# Binding the loops of glycine cleavage system protein H

A glutamate stands out from an acidic surface loop on glycine cleavage system protein H from a Gammaproteobacteria bacterium. A 76-residue helical minibinder gathers a tyrosine, a phenylalanine, an arginine and a leucine around it.

Target sequence: MPDRHSWLPSDRVYDSESYLWVKSEPDTEYLQVGIGSPAVESLGELAYLTLAEPGSQVVRGQSVGSMEAAKMTGDIVSPVSGTIVNRNESALENPRMVSTDPYGAGWLLAIEPLSWTTESSQLHDSDSLFELLPVDLRGQHNDA

Starting binder sequence: PAEKTIEILKAFIEMIEKGEYTKEDLKELKELYYEVLHIANKWLEENPNSPEYKEVAELLEEMKAVFRKLLEKFRQ

That glutamate is target Glu29, in the loop from Ser24 to Tyr30, and target residues Glu112 to Thr118 form the other main part of the site. The binder covers both stretches with helices 2 and 3. All structures and binding effects here come from computed models of the complex, not from measurements. Each variant is made from, and compared with, the parent sequence, meaning the best design so far.

## Around the acidic loop

Q: What does Leu26Tyr/Tyr33His/Lys64Arg/Leu71Lys do to the binder?

A: It is predicted to impair binding greatly. In the parent sequence, Leu26 grazes target Pro26, Tyr33 and Leu71 rest against target Glu29, and Lys64 forms a salt bridge with target Glu112. The variant cannot be placed reliably, and no single substitution can be blamed.

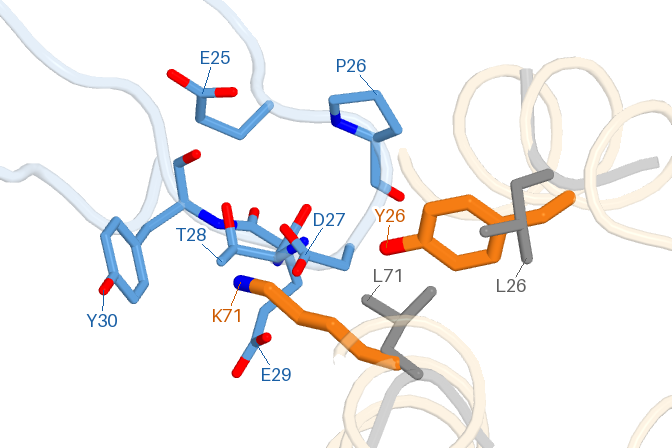
Leu71Lys and Leu26Tyr overlaid on the parent pose, with old side chains gray, new ones orange and target Glu25 to Tyr30 blue. Here and below, any dashes link polar atoms that lie close in one sampled model; the text counts only contacts that most of the models share.

Q: How does Lys30His/Leu71Phe fare?

A: The predicted loss is large, with no dependable pose. Lys30 on helix 2 normally hydrogen-bonds to target Ser24 and the backbone of target Glu25 and Thr28. Histidine may lack that reach, or phenylalanine may crowd the loop where Leu71 fits.

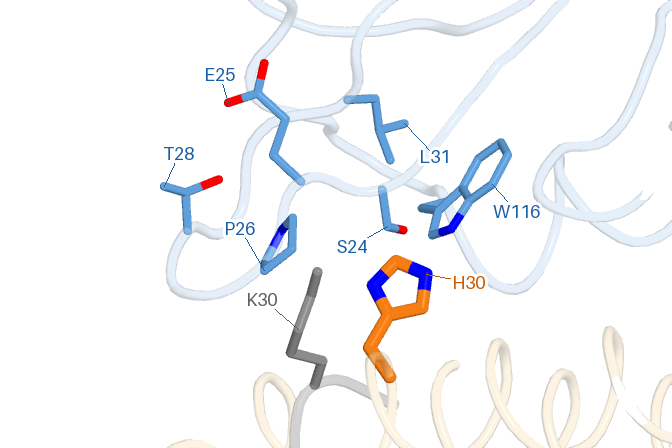
Lys30His with target Ser24, Glu25, Pro26 and Thr28.

Q: What happens with Arg68Lys on helix 3?

A: Predicted binding is essentially unchanged, and the parent sequence stays. Lysine still lies against target Glu29 but loses arginine's salt bridge. Binder Leu26 meanwhile settles onto target Pro26 and Asp27, which may compensate.

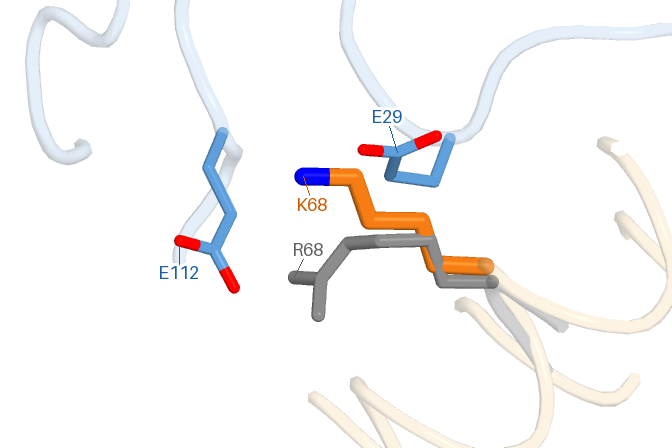
Arg68Lys with target Glu29 and Glu112.

Q: What about Glu35Gln/Asn41Phe/Arg68Leu/Leu71Tyr?

A: This is expected to be a much weaker binder, and its placement is uncertain. Phenylalanine's side chain cannot replace Asn41's hydrogen bond to the backbone of target Leu114, nor can leucine replace Arg68's salt bridge to target Glu29. Either could contribute.

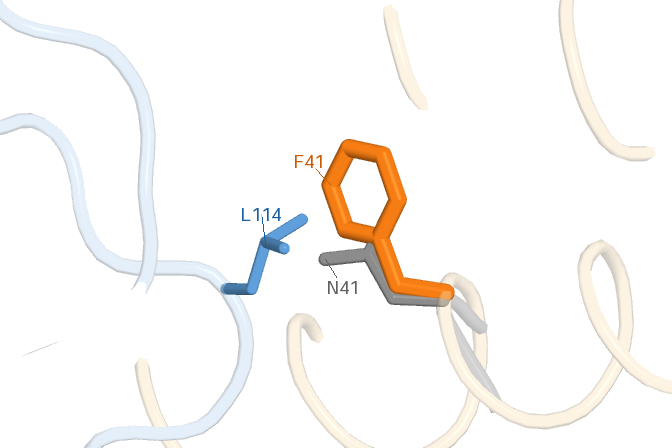
Asn41Phe overlaid on the parent pose beside target Leu114.

## Helix 2 and its neighbors

Q: How does Leu26Gln/Glu35Asn affect binding?

A: It is predicted to improve binding and becomes the parent sequence. Where leucine only grazes target Pro26, Gln26 hydrogen-bonds to the side chain and backbone of target Asp27. Asn35 keeps a backbone hydrogen bond to target Thr117 and adds one through its side chain. Binder Lys23 and Arg68 also gain salt bridges to target Asp27 and Glu112, respectively. Either substitution could be responsible.

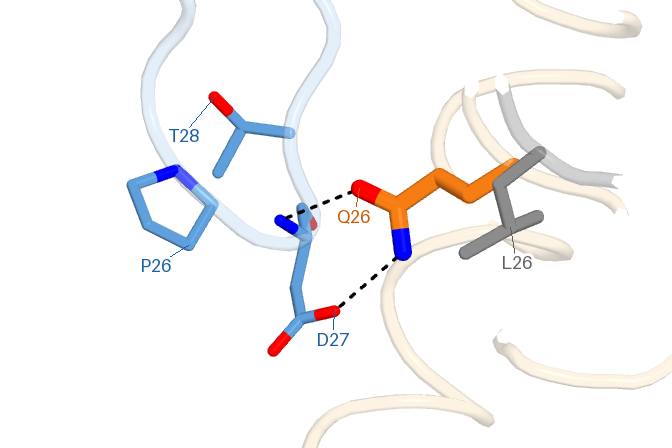
Leu26Gln with target Pro26, Asp27 and Thr28.

Q: What comes of Ile8Val/Asn35Glu/Trp43Phe/Phe67Tyr?

A: The combination is computed to be favorable, and all four substitutions carry forward. Positions 8 and 43 make no steady target contact before or after, and Tyr67 leans on target Glu29 as phenylalanine does. The restored Glu35 only brushes target Thr117, Gln26 trades its hydrogen bonds for packing, and Lys23 loses its salt bridge. Lys30 gains a hydrogen bond to target Thr28, but these contacts do not clearly explain the gain.

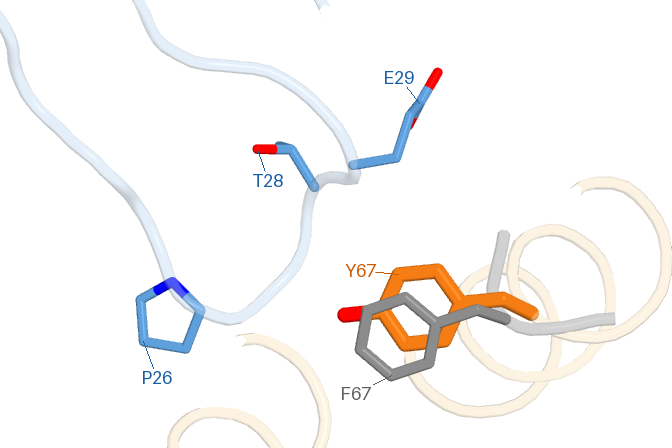
Phe67Tyr with target Pro26, Thr28 and Glu29.

Q: What is the effect of Glu35Gln/Asn41Gln?

A: It brings a large predicted loss. Position 35 remains marginal, while the longer Gln41 hydrogen-bonds to target Glu112 instead of the backbone of target Leu114, which binder His38 takes over. Lys30 loses its bonds to the target's Thr28 side chain and Tyr30 backbone, suggesting a shift along helix 2.

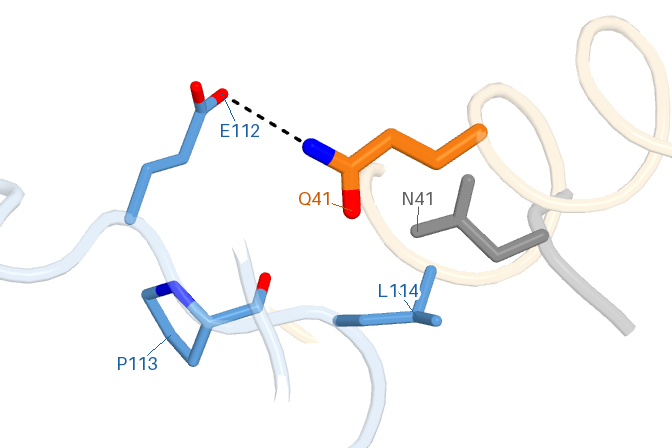
Asn41Gln with target Glu112, Pro113 and Leu114.

Q: How does Lys30Asn/Tyr34Phe/Arg68Asn/Leu71Phe compare?

A: It is computed to be highly unfavorable, and no trustworthy complex emerges. It removes the positive charges of Lys30 and Arg68 near the acidic loop, plus the Tyr34 hydroxyl that bonds to the backbone of target Glu29. Too little polar anchoring may remain.

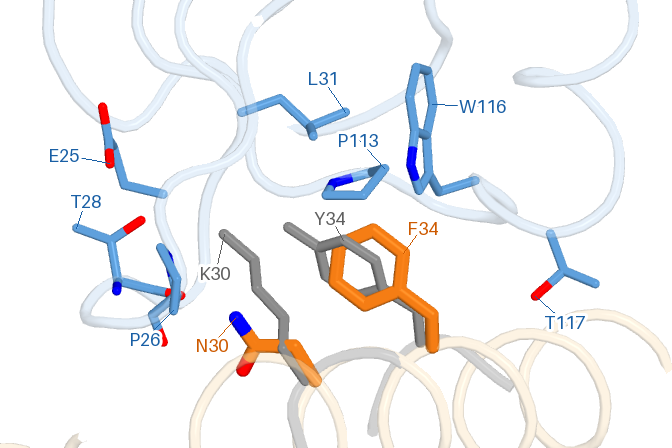
Tyr34Phe and Lys30Asn overlaid on the parent pose, near target Glu25, Thr28, Pro113 and Trp116.

Q: What does Glu35Leu do alone?

A: It is predicted to impair binding sharply. Leu35 gains a backbone hydrogen bond to target Thr117, which glutamate hardly reaches, so local contacts do not explain the result. The cost may lie elsewhere: binder Tyr33 and Arg68 lose polar links to target Glu112, and Lys30 loses one to target Thr28.

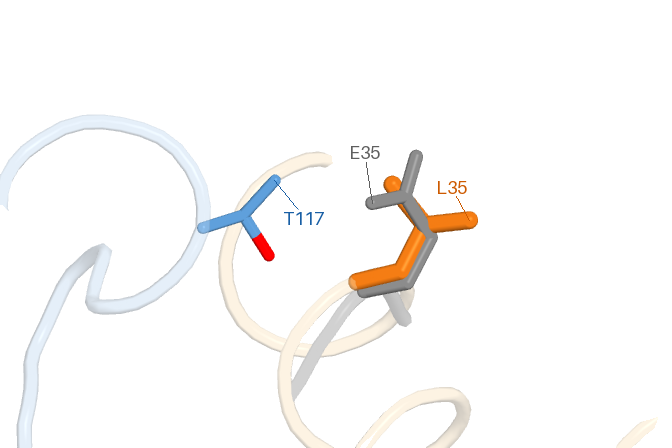
Glu35Leu with target Thr117.

Q: And Gln26Leu, which restores the starting residue?

A: This is a predicted gain, and Leu26 joins the parent sequence. Both side chains lie against target Pro26 and Asp27, and binder Arg75 now adds a salt bridge to target Glu29. With glutamine's hydrogen bonds already gone, a nonpolar side chain probably suits the proline ring better.

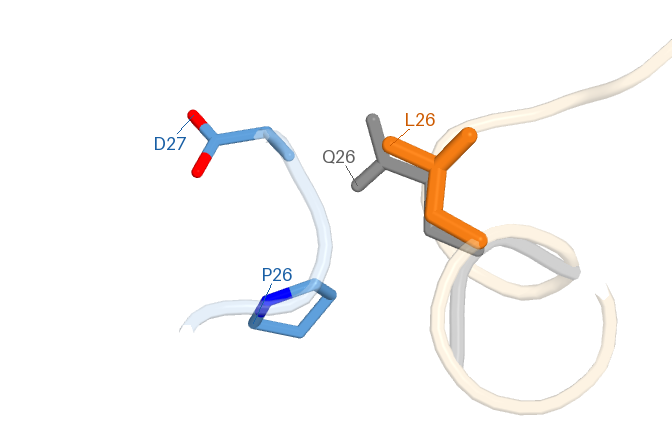
Gln26Leu with target Pro26 and Asp27.

## Between target Glu29 and Glu112

Q: What follows from Lys27Arg/Leu37Glu/Arg68Asn/Leu71Phe?

A: A far weaker binder is expected, with no reliable pose. In the parent sequence, Leu37 rests on target Glu112, and Arg68 pairs with target Glu29 and Glu112. Adding a negative charge here while removing a positive one plausibly causes repulsion, though the other substitutions may contribute.

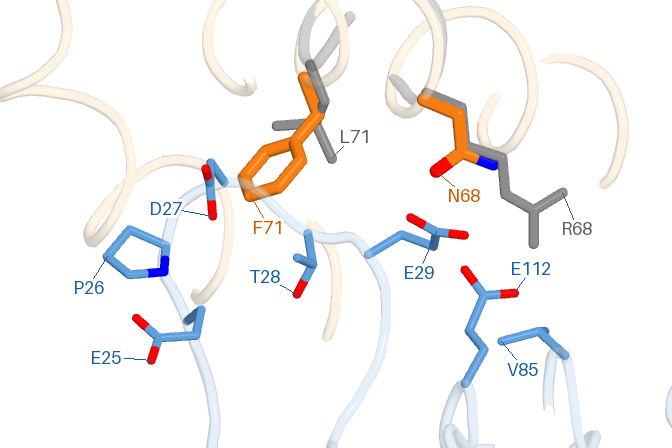
Leu71Phe and Arg68Asn overlaid on the parent pose, near target Asp27, Thr28, Glu29 and Glu112.

Q: How does the interface respond to Tyr34Leu/Arg68Tyr?

A: The pair is computed to be strongly unfavorable. Leu34 still touches target Pro113 and Trp116, but loses tyrosine's packing against target Glu29 and Leu31 and its hydrogen bonds to the loop backbone. Tyr68 offers a hydrogen bond to target Glu112 in place of arginine's salt bridges. These partial replacements seem insufficient.

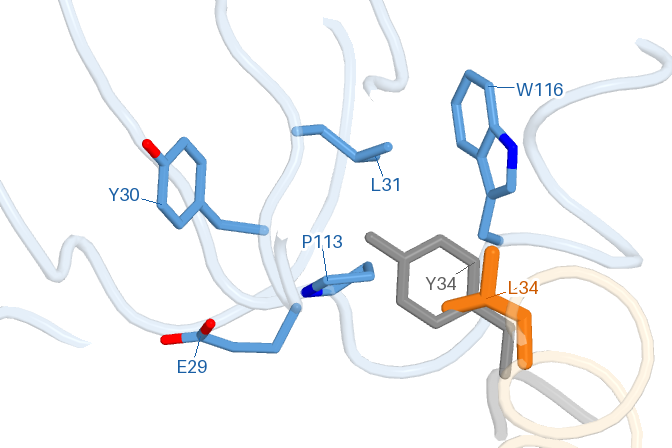
Tyr34Leu with target Glu29, Tyr30, Leu31, Pro113 and Trp116.

Q: What does Lys64Asp on helix 3 do?

A: It causes a large predicted loss and leaves the binder's position uncertain. Lys64 lies along target Glu112 and pairs with its charge. The shorter, negative aspartate probably turns that attraction into repulsion.

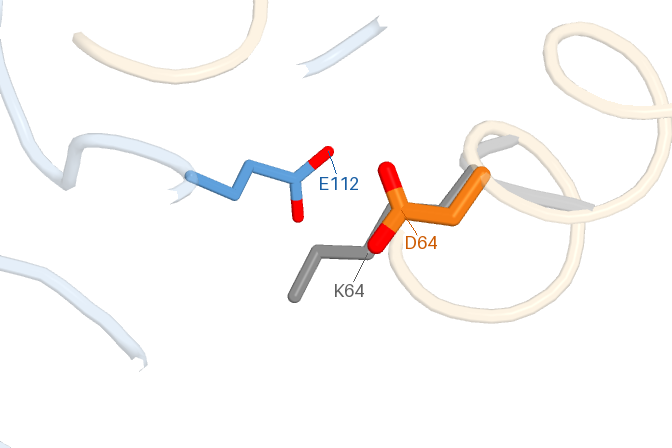
Lys64Asp overlaid on the parent pose beside target Glu112.

Q: How does Leu37Phe on helix 2 fare?

A: It is predicted to impair binding substantially. Leucine sits against target Glu112, whereas the ring lies on target Leu114. Binder His38 and Asn41 lose their hydrogen bonds to the target's Ser115 and Leu114 backbone, suggesting that the extra bulk displaces its neighbors.

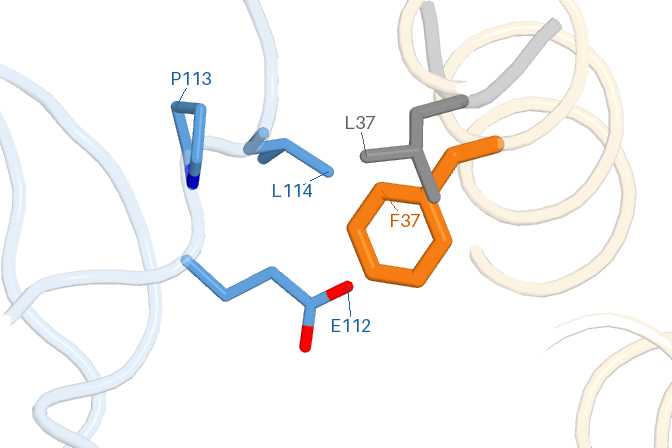
Leu37Phe with target Glu112, Pro113 and Leu114.

## Around target Pro26 and Asp27

Q: What happens with Leu26Glu?

A: The predicted loss is large, and the variant has no convincing placement. Leu26 covers target Pro26 and Asp27. Glutamate would give up nonpolar contact and bring a negative charge to an already acidic loop, a likely mismatch.

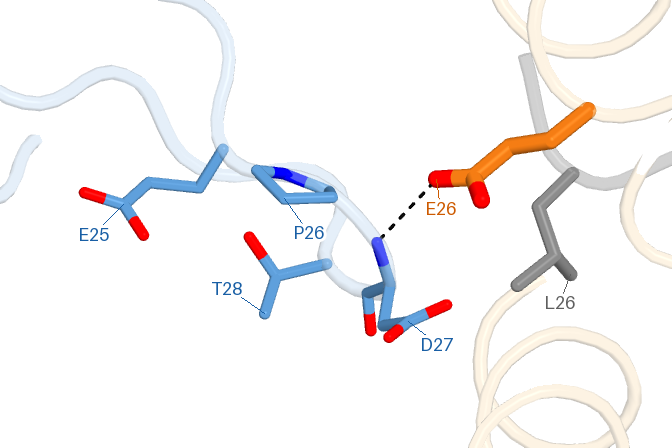
Leu26Glu with target Glu25, Pro26, Asp27 and Thr28.

Q: What about Lys27Glu/Tyr34Trp/Arg68Lys/Arg75Trp?

A: This is expected to be a much weaker binder, without a dependable pose. Tryptophan may fit poorly where Tyr34 bonds to the target's loop backbone, and it cannot reproduce Arg75's salt bridge to target Glu29. Lys27Glu also reverses a charge beside target Pro26. These effects cannot be separated.

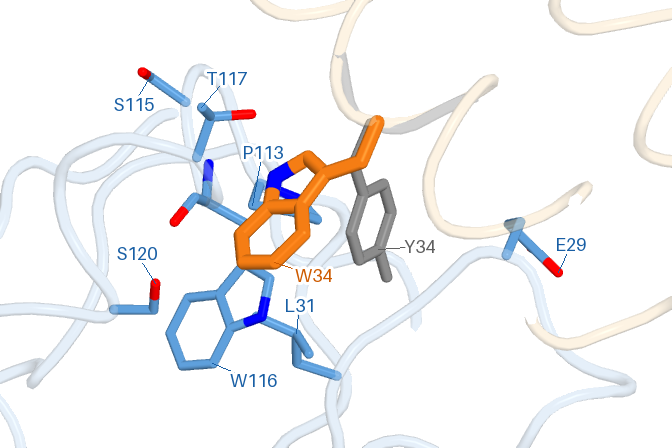
Tyr34Trp overlaid on the parent pose, near target Glu29, Leu31, Pro113 and Trp116.

Q: What is the effect of Leu71Asn on helix 3?

A: It is computed to be very unfavorable. Asparagine keeps leucine's contact with target Asp27 and Thr28 but no longer meets target Glu29, and binder Lys64 loses its salt bridge to target Glu112. Leucine's nonpolar shape may help seat the helix.

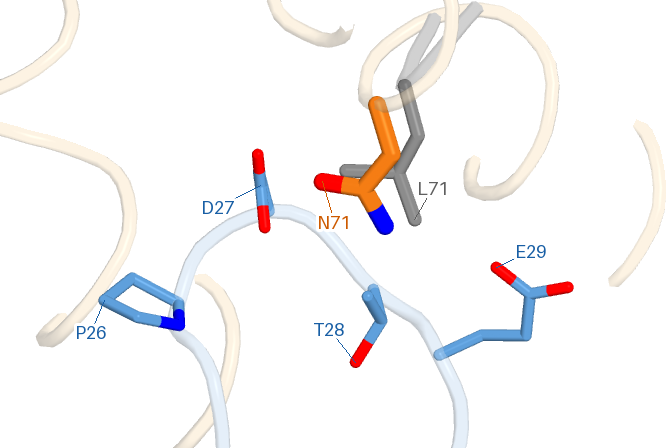
Leu71Asn with target Pro26 to Glu29.

Q: How does Leu26Phe/Leu71Ile compare?

A: It gives a large predicted loss. Phe26 touches the same target residues as leucine, but Ile71 drops the contact with target Glu29, and binder Arg75 loses its salt bridge there. Isoleucine branches closer to the backbone and may fit less well, although phenylalanine could share the blame.

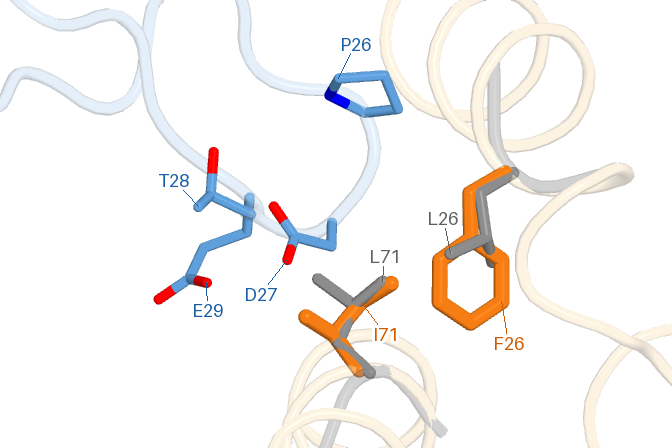
Leu71Ile and Leu26Phe with target Pro26 to Glu29.

Q: What does Lys27Asp do on helix 2?

A: It is predicted to impair binding greatly. Both side chains touch target Pro26, yet binder Tyr33 and Leu37 stop packing against target Glu112, and Lys64 loses its salt bridge. Repulsion from the acidic loop may shift the binder, with effects across the site.

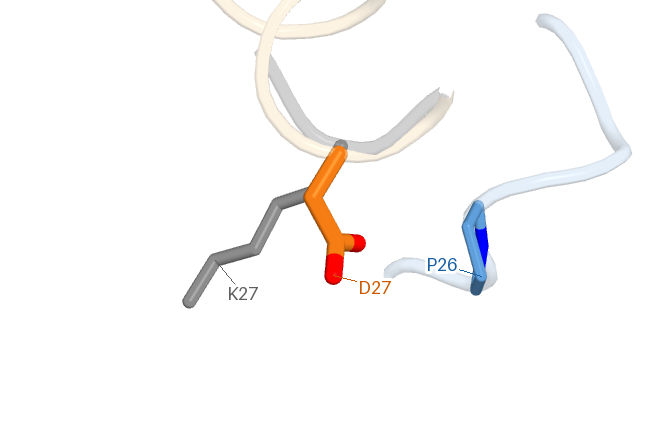
Binder Lys27Asp with target Pro26.

## The interface as a whole

The best design overall is the parent sequence left by Gln26Leu: PAEKTIEVLKAFIEMIEKGEYTKEDLKELKELYYEVLHIANKFLEENPNSPEYKEVAELLEEMKAVYRKLLEKFRQ

It is expected to be a far stronger binder than the starting design. Positions 26 and 35 have returned to their original residues, leaving only Ile8Val/Trp43Phe/Phe67Tyr. Of these, Tyr67 alone steadily touches the target, but no variant isolates its contribution.

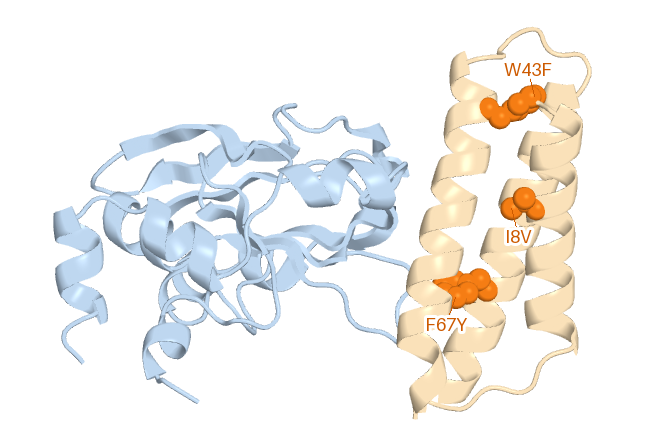
The final complex, with the target pale blue, the binder pale orange and side chains that differ from the start as orange spheres.

The predictions favor a binder that meets this acidic site with long, positive side chains: Lys30 hydrogen-bonding into the loop, Lys64 pairing with target Glu112, and Arg68 spanning target Glu29 and Glu112, with Arg75 alongside. Lysine is tolerated at 68 in the starting design. Tyr34 supplies both a ring against target Leu31, Pro113 and Trp116 and a hydroxyl for the loop backbone, while Tyr33 and Tyr67 lie against the target's glutamates.

They also favor leucine at binder positions 26, 37 and 71, and polar His38 and Asn41 beside target Ser115 and Leu114. The clearest things to avoid, each a large predicted loss on its own, are negative charge at 26, 27 or 64, leucine at 35, a bulky phenylalanine at 37 and a polar asparagine at 71.